Biochemist: An arginine flanked by hydrophobic side chains marks this site on the target, a pyridoxamine 5'-phosphate oxidase N-terminal domain-containing protein from a Gammaproteobacteria bacterium.

Target: MMDSTDPIATLGHDRASAREQGDGNANLCVVSSVDATGEPQARVLVLRDIDSRLGIFLNGSSPKASEFGHGERISVLAWLPSLGVQYRISCRLEAMDPQIVRESWQLRPLAAKRLDWLYQRSPQGSAVEDRATLLARLAQMESDTAPANALGYFLVPERVDRLALDNDTGVHDRRLFEREGDAWGCKLLIP

Starting minibinder: RLDELEEFKKEFGRLIDKYGDDDDEDVDEFLEQAQDLLDELEDFVESSDDDDDDDKEFMRKFDNIRDGFEDLVLSAILRIRRKKKQ

Here is the predicted structure of the unmutated complex.
Amino acid sequence: MMDSTDPIATLGHDRASAREQGDGNANLCVVSSVDATGEPQARVLVLRDIDSRLGIFLNGSSPKASEFGHGERISVLAWLPSLGVQYRISCRLEAMDPQIVRESWQLRPLAAKRLDWLYQRSPQGSAVEDRATLLARLAQMESDTAPANALGYFLVPERVDRLALDNDTGVHDRRLFEREGDAWGCKLLIP
Amino acid sequence: RLDELEEFKKEFGRLIDKYGDDDDEDVDEFLEQAQDLLDELEDFVESSDDDDDDDKEFMRKFDNIRDGFEDLVLSAILRIRRKKKQ
């Protein structure tokens, strides 16, 4: 019997299938968090899968960086419209080894690297005179080392709510997975 | 774009030089899959028409392959680092 009760493995299979179908959401997720004032926040991020561990990367100068830290709770939503499947994942963050963050940065496109170095002097969201000035400054940013403000976190999932739409029957398949030591418990829920 | 593809190829060559001599089956598998994705990306770039109407679909496919490639390379690096600590 394959380990069909591992929802993270199931998520990996669903994302691969969605990717094959050209699903624009296959590599994305929505990360939900609570800011310092208690207000809920959400944004789209690239959901990474590194050696079977989910992860995210972000820039520390971003306003959203103040909402994230080692051990903090977040909610992650993955919506795969090509398959009609939604995942809601309750996670805690685990800070990545800085060397892994540096290697991830090394693989990014040149334009993205230049933006990260620009953020050292001009925080994300700052005003700039015009686009020509912005592009000229970016063209001068050259470094092969990641800036200190690059951040990465593994996601440590504790609960996964998977909803698979069944348009043929109208009775959708909803399952709740809860972490139980090294394994997952699974319940079929009323959708 | 071809310029971004050439940058990826150069960076992957650097990583192979740095980590490719590790005689580890798991690391070899990750790097082989990454090479397969790079080959797929090259084929996709070379076979694509320069049609403005299809640029968004092209970039989506390109970005998907790039993301997979990056994850595989990082997976190999993570495995190598864990073994060195043991």
């Amino acid at each position: 019997m394959m380990d069909s009760t591992d929802p993270i493995a199931t998520l990996g299979h669903d994302r691969a299938s969605a990717r094959e179908q050209g699903d624009g959401n296959a590599n994305l997720c929505v990360v939900s968090s609570v800011d310092a004032t208690g207000e809920p926040q959400a944004r789209v991020l690239v959901l990474r899968d590194i050696d079977s561990r989910l992860g995210i990367f972000l820039n520390g100068s971003s306003p959203k960086a103040s909402e994230f830290g080692h051990g903090e709770r977040i909610s992650v939503l993955a919506w795969l419209p090509s398959l009609g499947v939604q995942y809601r994942i309750s996670c805690r963050l685990e800070a990545m080894d800085p060397q892994i963050v540096r290697e991830s940065w090394q693989l990014r496109p040149l334009a993205a690297k230049r933006l990260d170095w620009l953020y050292q002097r001009s925080p994300q969201g700052s005003a700039v005179e015009d686009r020509a000035t912005l592009l000229a400054r970016l063209a001068q940013m050259e470094s092969d080392t990641a800036p200190a403000n690059a951040l990465g976190y593994f996601l440590v999932p504790e609960r996964v709510d998977r909803l698979a739409l069944d348009n043929d029957t109208g009775v959708h398949d909803r399952r709740l997975f809860e972490r139980e030591g090294d394994a997952w418990g699974c319940k079929l829920l009323i959708p | 774009r071809l310029d971004e593809l050439e940058e990826f190829k150069k960076e992957f060559g650097r990583l192979i030089d740095k980590y490719g001599d590790d005689d580890d089956e798991d690391v070899d598998e990750f790097l082989e899959q990454a090479q397969d994705l790079l080959d797929e990306l090259e084929d996709f770039v070379e076979s694509s028409d320069d049609d403005d109407d299809d640029d968004k679909e092209f970039m989506r496919k390109f970005d998907n392959i790039r993301d997979g490639f990056e994850d595989l390379v990082l997976s190999a690096i993570l495995r190598i680092r864990r073994k060195k600590k043991q």

Structural biologist: All structures and binding effects here are computed, not measured. The binder's third helix lies across that arginine, the target's Arg48, with the first and second helices contributing at the edges.

Biochemist: What do the binder mutations R14H, F30R and L78I do?

Structural biologist: Predicted affinity holds steady, so the starting design stays. On the second helix, Arg30 replaces packing against target Asp51 with a salt bridge. Ile78 keeps leucine's contact with target Ile100 and adds Asp51. Position 14 has no steady partner either way.

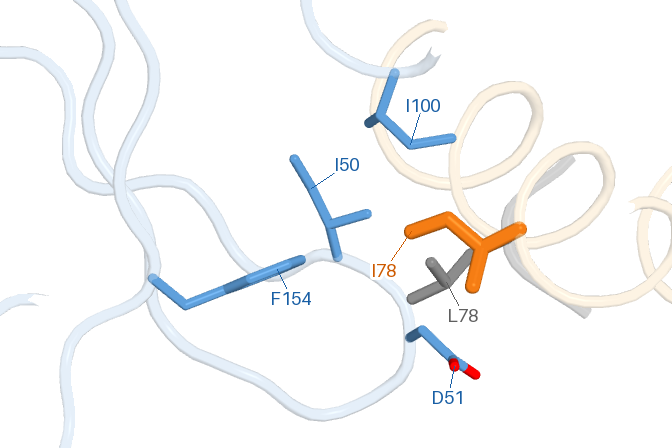
L78I near target Asp51 and Ile100, with the old side chain gray, the new one orange and target residues blue. Dashes in these pictures mark polar contacts in a single prediction; a bond that most other predictions lack is treated as absent in the text.

Biochemist: And E11T, R60M, E70F and R79T?

Structural biologist: No change is expected, and none is kept. Phe70 trades a salt bridge to target Arg48 for packing on Arg48, Phe57 and Ser104, while Thr79 gives up the bridge to target Asp51. Gains and losses may cancel.

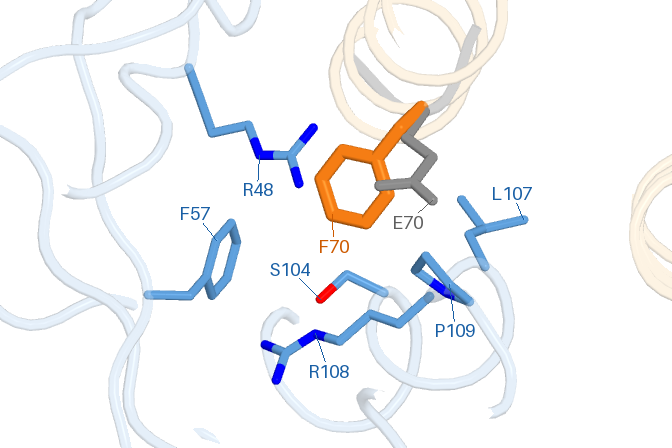
E70F with target Arg48, Phe57, Ser104 and Leu107.

Biochemist: What about L78Y alone, on the third helix?

Structural biologist: It is predicted to bind better and becomes the running best. Leucine touched only target Ile100; tyrosine also reaches Ile50, Asp51, Arg53 and Phe154, and hydrogen bonds to Arg53. A long ring with a polar tip seems to suit this partly hydrophobic patch.

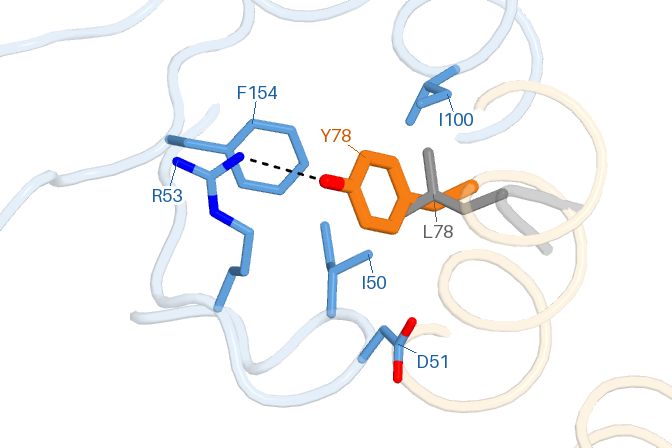
L78Y with target Ile50, Arg53, Ile100 and Phe154.

Biochemist: How does the mutant with L15P, E70D, S75F and I77G fare?

Structural biologist: Predicted affinity falls sharply, and it is dropped. No reliable bound arrangement emerges, so contacts cannot explain it. Proline and glycine tend to destabilize helices, and phenylalanine may crowd target Asp51, where Ser75 sat.

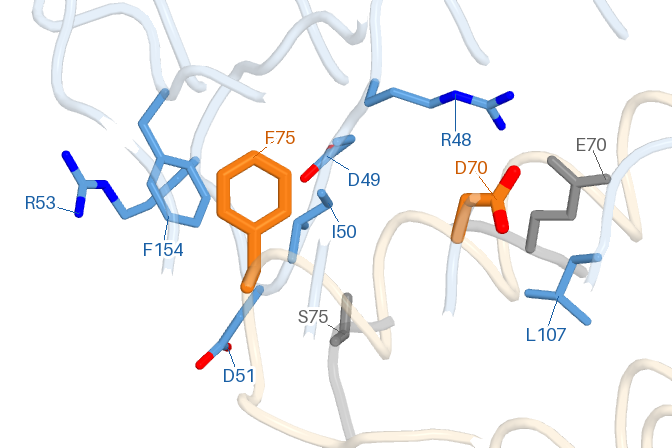
S75F and E70D laid onto the earlier design's pose, near target Arg48 and Asp51.

Biochemist: What of E7Y, F30Y, G68Q and R81V?

Structural biologist: Together they are expected to help, and all enter the running best. Glu7 on the first helix had no steady partner there; Tyr7 hydrogen bonds to target Lys113 and the backbone of Gln106 and Arg108. Tyr30 adds a hydrogen bond to target Asp51, Gln68 reaches target Arg19, and Val81 packs against target Asp97 where arginine formed a salt bridge. The credit cannot be divided.

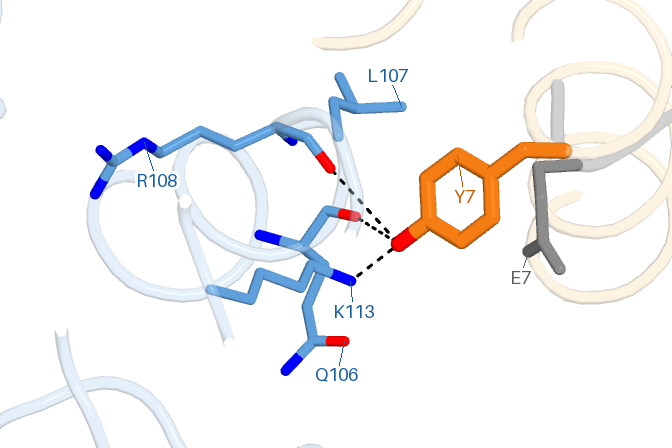
E7Y with target Gln106, Arg108 and Lys113.

Biochemist: Then L15V, R60I and D67Y?

Structural biologist: Predicted affinity rises, making this the running best. On the third helix, Tyr67 loses aspartate's hydrogen bond to target Asn27 but packs on both Asn27 and Val46. Ile60 covers the target's loop at Gly22 as well as Gly24, while Val15 only grazes the target. Extra nonpolar contact plausibly explains the joint gain.

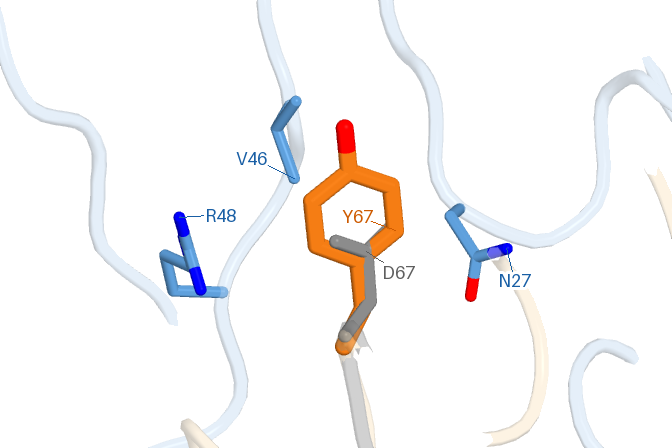
D67Y with target Asn27, Val46 and Arg48.

Biochemist: And N64H by itself?

Structural biologist: It is expected to make no difference, so Asn64 stays. Histidine exchanges the hydrogen bond to target Asn27 for one to the backbone of Asp23 and touches Gly22, apparently an even trade.

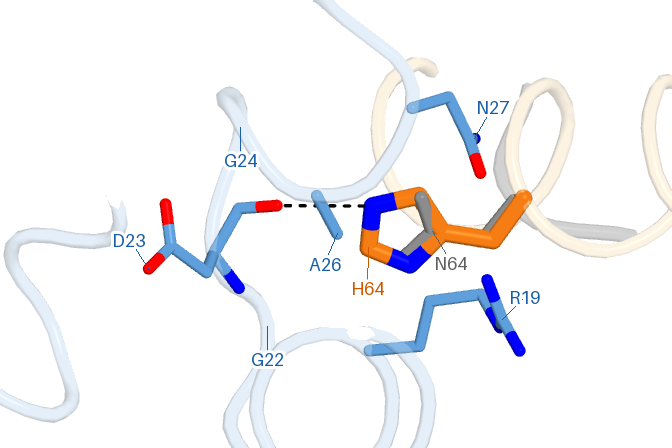
N64H with target Arg19, Gly22, Asp23 and Asn27.

Biochemist: What happens with Y7H, V15L, Y67F and I77V?

Structural biologist: Predicted binding stays level, and the running best stands. His7 loses target Lys113 but still bonds to the backbone of Gln106. Phe67 and Val77 keep their predecessors' partners, suggesting that Tyr67's hydroxyl is dispensable.

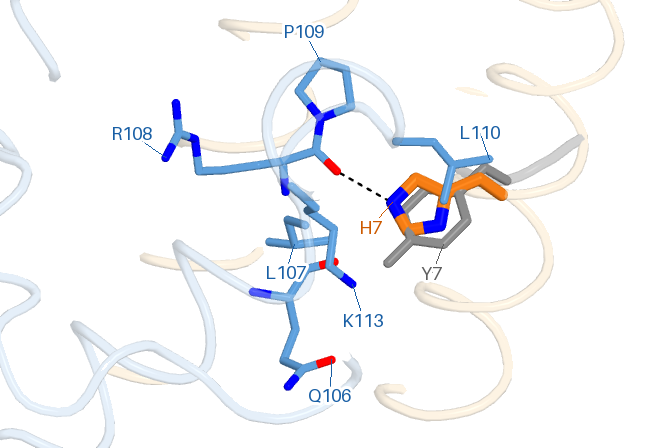
Y7H with target Gln106, Arg108, Pro109 and Lys113.

Biochemist: How about I60F, D71E, L74H and V81K, all on the third helix?

Structural biologist: This mutant is predicted to bind far worse and is discarded. Glu71 bridges to target Arg15 and Arg19 instead of Arg48. His74 puts a polar ring against target Ile50 and Phe57 and loses Leu107. Either could be costly, despite Lys81's new salt bridge to target Glu103.

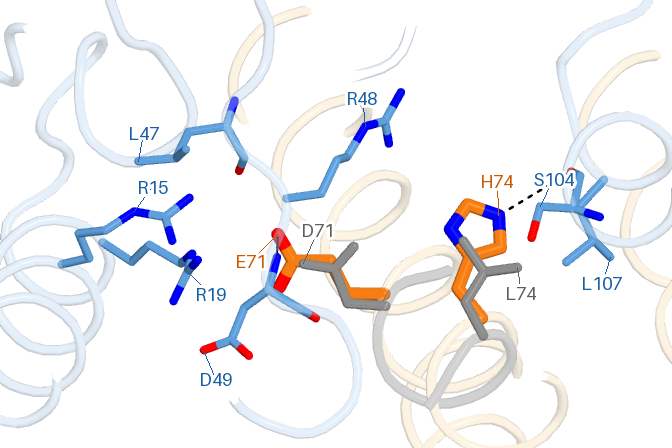
L74H and D71E with target Arg15, Arg19, Arg48 and Ser104.

Biochemist: And N64H combined with E11S and S48Y?

Structural biologist: Predicted affinity is unmoved, so nothing carries forward. His64 repeats its trade, Ser11 skims the target as glutamate did, and binder position 48, in a loop, makes no lasting contact.

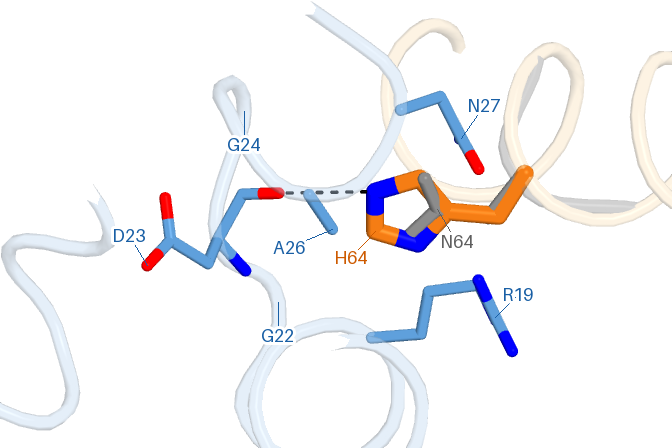
N64H with target Gly22, Asp23 and Asn27.

Biochemist: What do Y30R, R66V, Y67M and E70Y give?

Structural biologist: They are expected to hurt and are left behind. Met67 loses target Val46. Tyr70 packs on target Arg48 but cannot form a salt bridge, and binder Asp71 loses its bridge too. Leaving that arginine unpaired may contribute, though Phe70 was tolerated in other company.

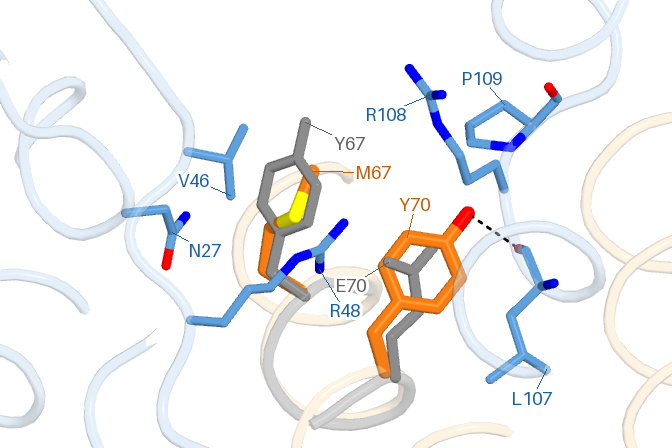
E70Y and Y67M with target Asn27, Val46, Arg48 and Leu107.

Biochemist: What about D71Y, L74V and Y78Q?

Structural biologist: Predicted affinity falls, so the running best remains. Tyr71 loses the salt bridge to target Arg48 and the backbone bond to Asp49. The shorter Val74 misses target Phe57, Glu103 and Leu107, and Gln78 misses Asp51 and Arg53. The center of the interface thins out.

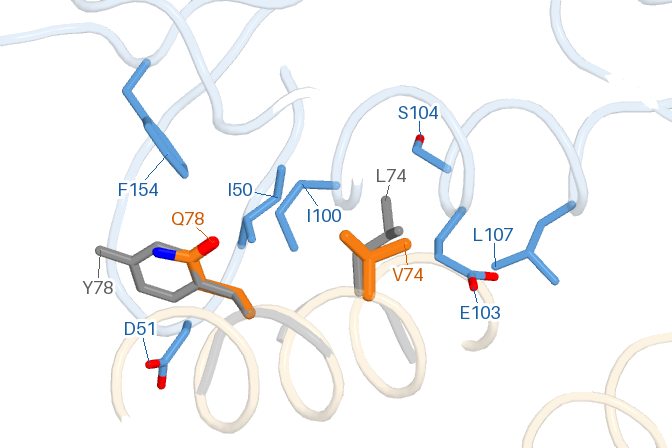
Y78Q and L74V with target Ile50, Ile100, Ser104 and Phe154.

Biochemist: And E11S alone?

Structural biologist: The prediction is neutral, and Glu11 stays. Either side chain merely brushes target Gln106 and Leu107 from the first helix, so its charge probably matters little.

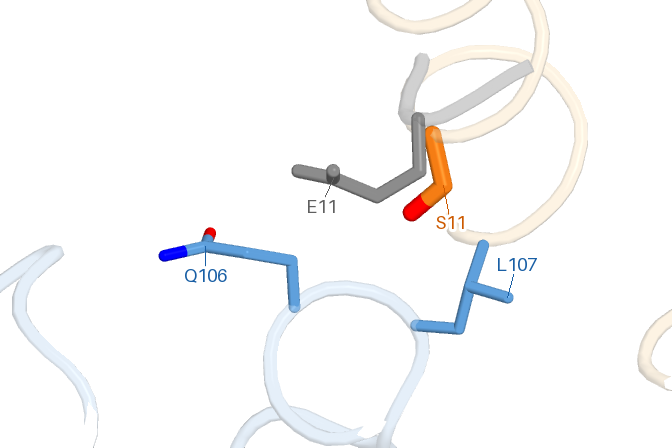
E11S with target Gln106 and Leu107.

Biochemist: How do Y30R, I60Y, Y67V and D71W fare?

Structural biologist: The mutant is predicted to bind worse and is set aside. Trp71 spreads over the target from Arg15 to Asp49 but forfeits aspartate's salt bridge and backbone bond. Val67 hardly reaches target Asn27 and loses Val46. Tyr60's new hydrogen bonds to the target backbone apparently do not compensate.

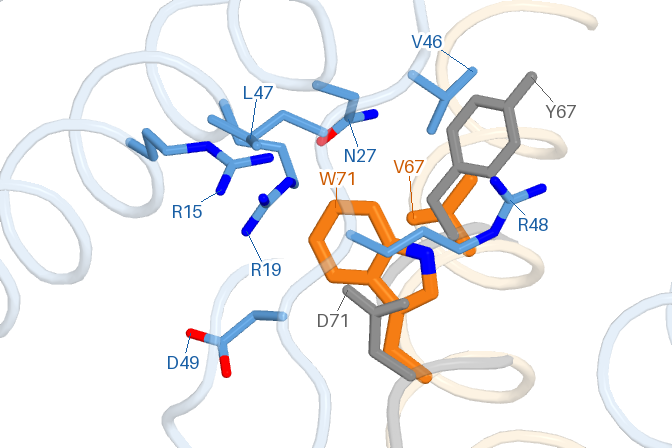
D71W and Y67V with target Asn27, Val46, Arg48 and Asp49.

Biochemist: What of E11A, G13N and R82K?

Structural biologist: No shift in affinity is expected, and none is retained. Positions 11 and 13 have little or no contact. Lys82 lets go of the salt bridge to target Asp51, which therefore looks expendable.

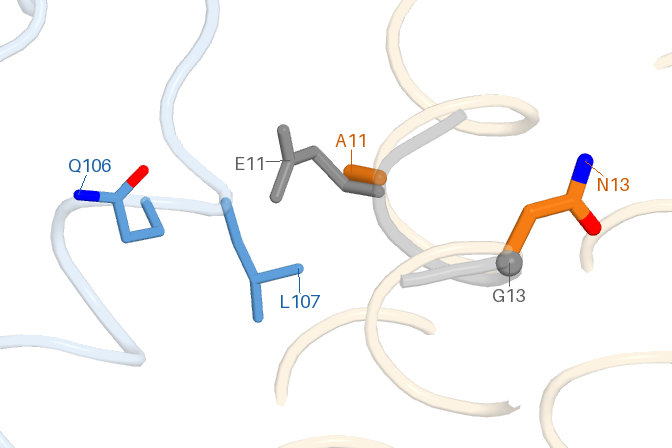
E11A and G13N with target Gln106 and Leu107.

Biochemist: And S75D on its own?

Structural biologist: It is expected to hurt, so Ser75 stays. Aspartate keeps the hydrogen bond to the backbone of target Asp51, but binder Tyr30 loses its hold on that residue. Repulsion between neighboring carboxylates is a likely cause.

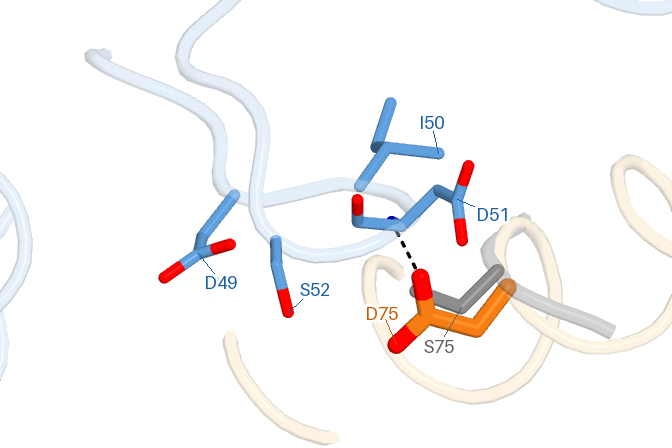
S75D with target Asp49, Ile50 and Asp51.

Biochemist: What do F8L, L74F and V81A do?

Structural biologist: Predicted affinity is about the same, and they are not adopted. Phe74 keeps target Ile50, Phe57, Ser104 and Leu107, swapping Glu103 for Arg48, so this hollow seems to accept another large hydrophobe. Ala81 retains only target Ile100, and position 8 stays marginal.

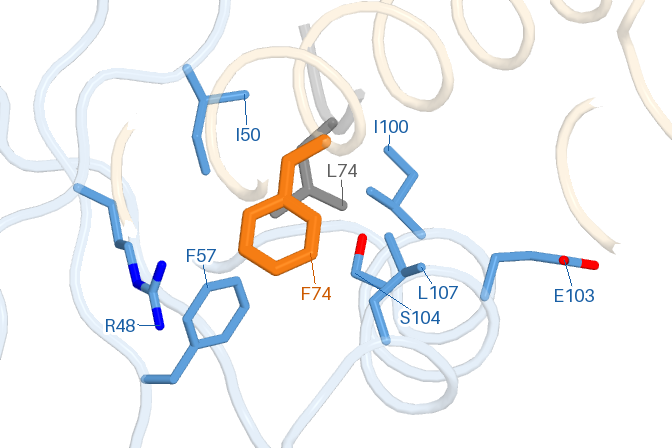
L74F with target Arg48, Ile50, Phe57 and Leu107.

Biochemist: Which design is best overall?

Structural biologist: The one carrying E7Y, L15V, F30Y, R60I, D67Y, G68Q, L78Y and R81V. It has a confidently modelled interface and is predicted to bind far better than the start.

Final design: RLDELEYFKKEFGRVIDKYGDDDDEDVDEYLEQAQDLLDELEDFVESSDDDDDDDKEFMIKFDNIRYQFEDLVLSAIYRIVRKKKQ

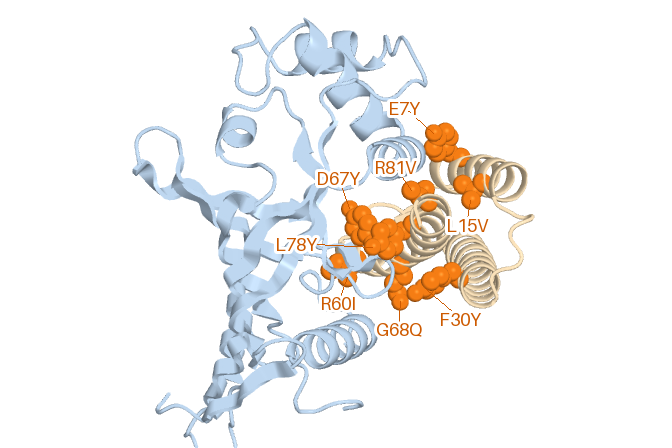
The final complex, with the target pale blue, the binder pale orange and side chains that differ from the start as orange spheres.

Biochemist: So what does this target want from a binder?

Structural biologist: The predictions favor an intact third helix with tyrosine at 78, reaching target Arg53 and Phe154, and leucine or phenylalanine at 74, against target Ile50 and Phe57. They favor aspartate at 71, joined by Glu70, facing target Arg48, and a small neutral Ser75 beside target Asp51. Around these, they support an aromatic ring at 67, isoleucine at 60 and hydrogen-bonding rings at 7 and 30, while positions 11 and 64 look tolerant.

They disfavor an acid at 75 and, judging from combined mutations, replacing Asp71, making 74 small or polar, removing the ring at 67, or putting proline or glycine into the helices.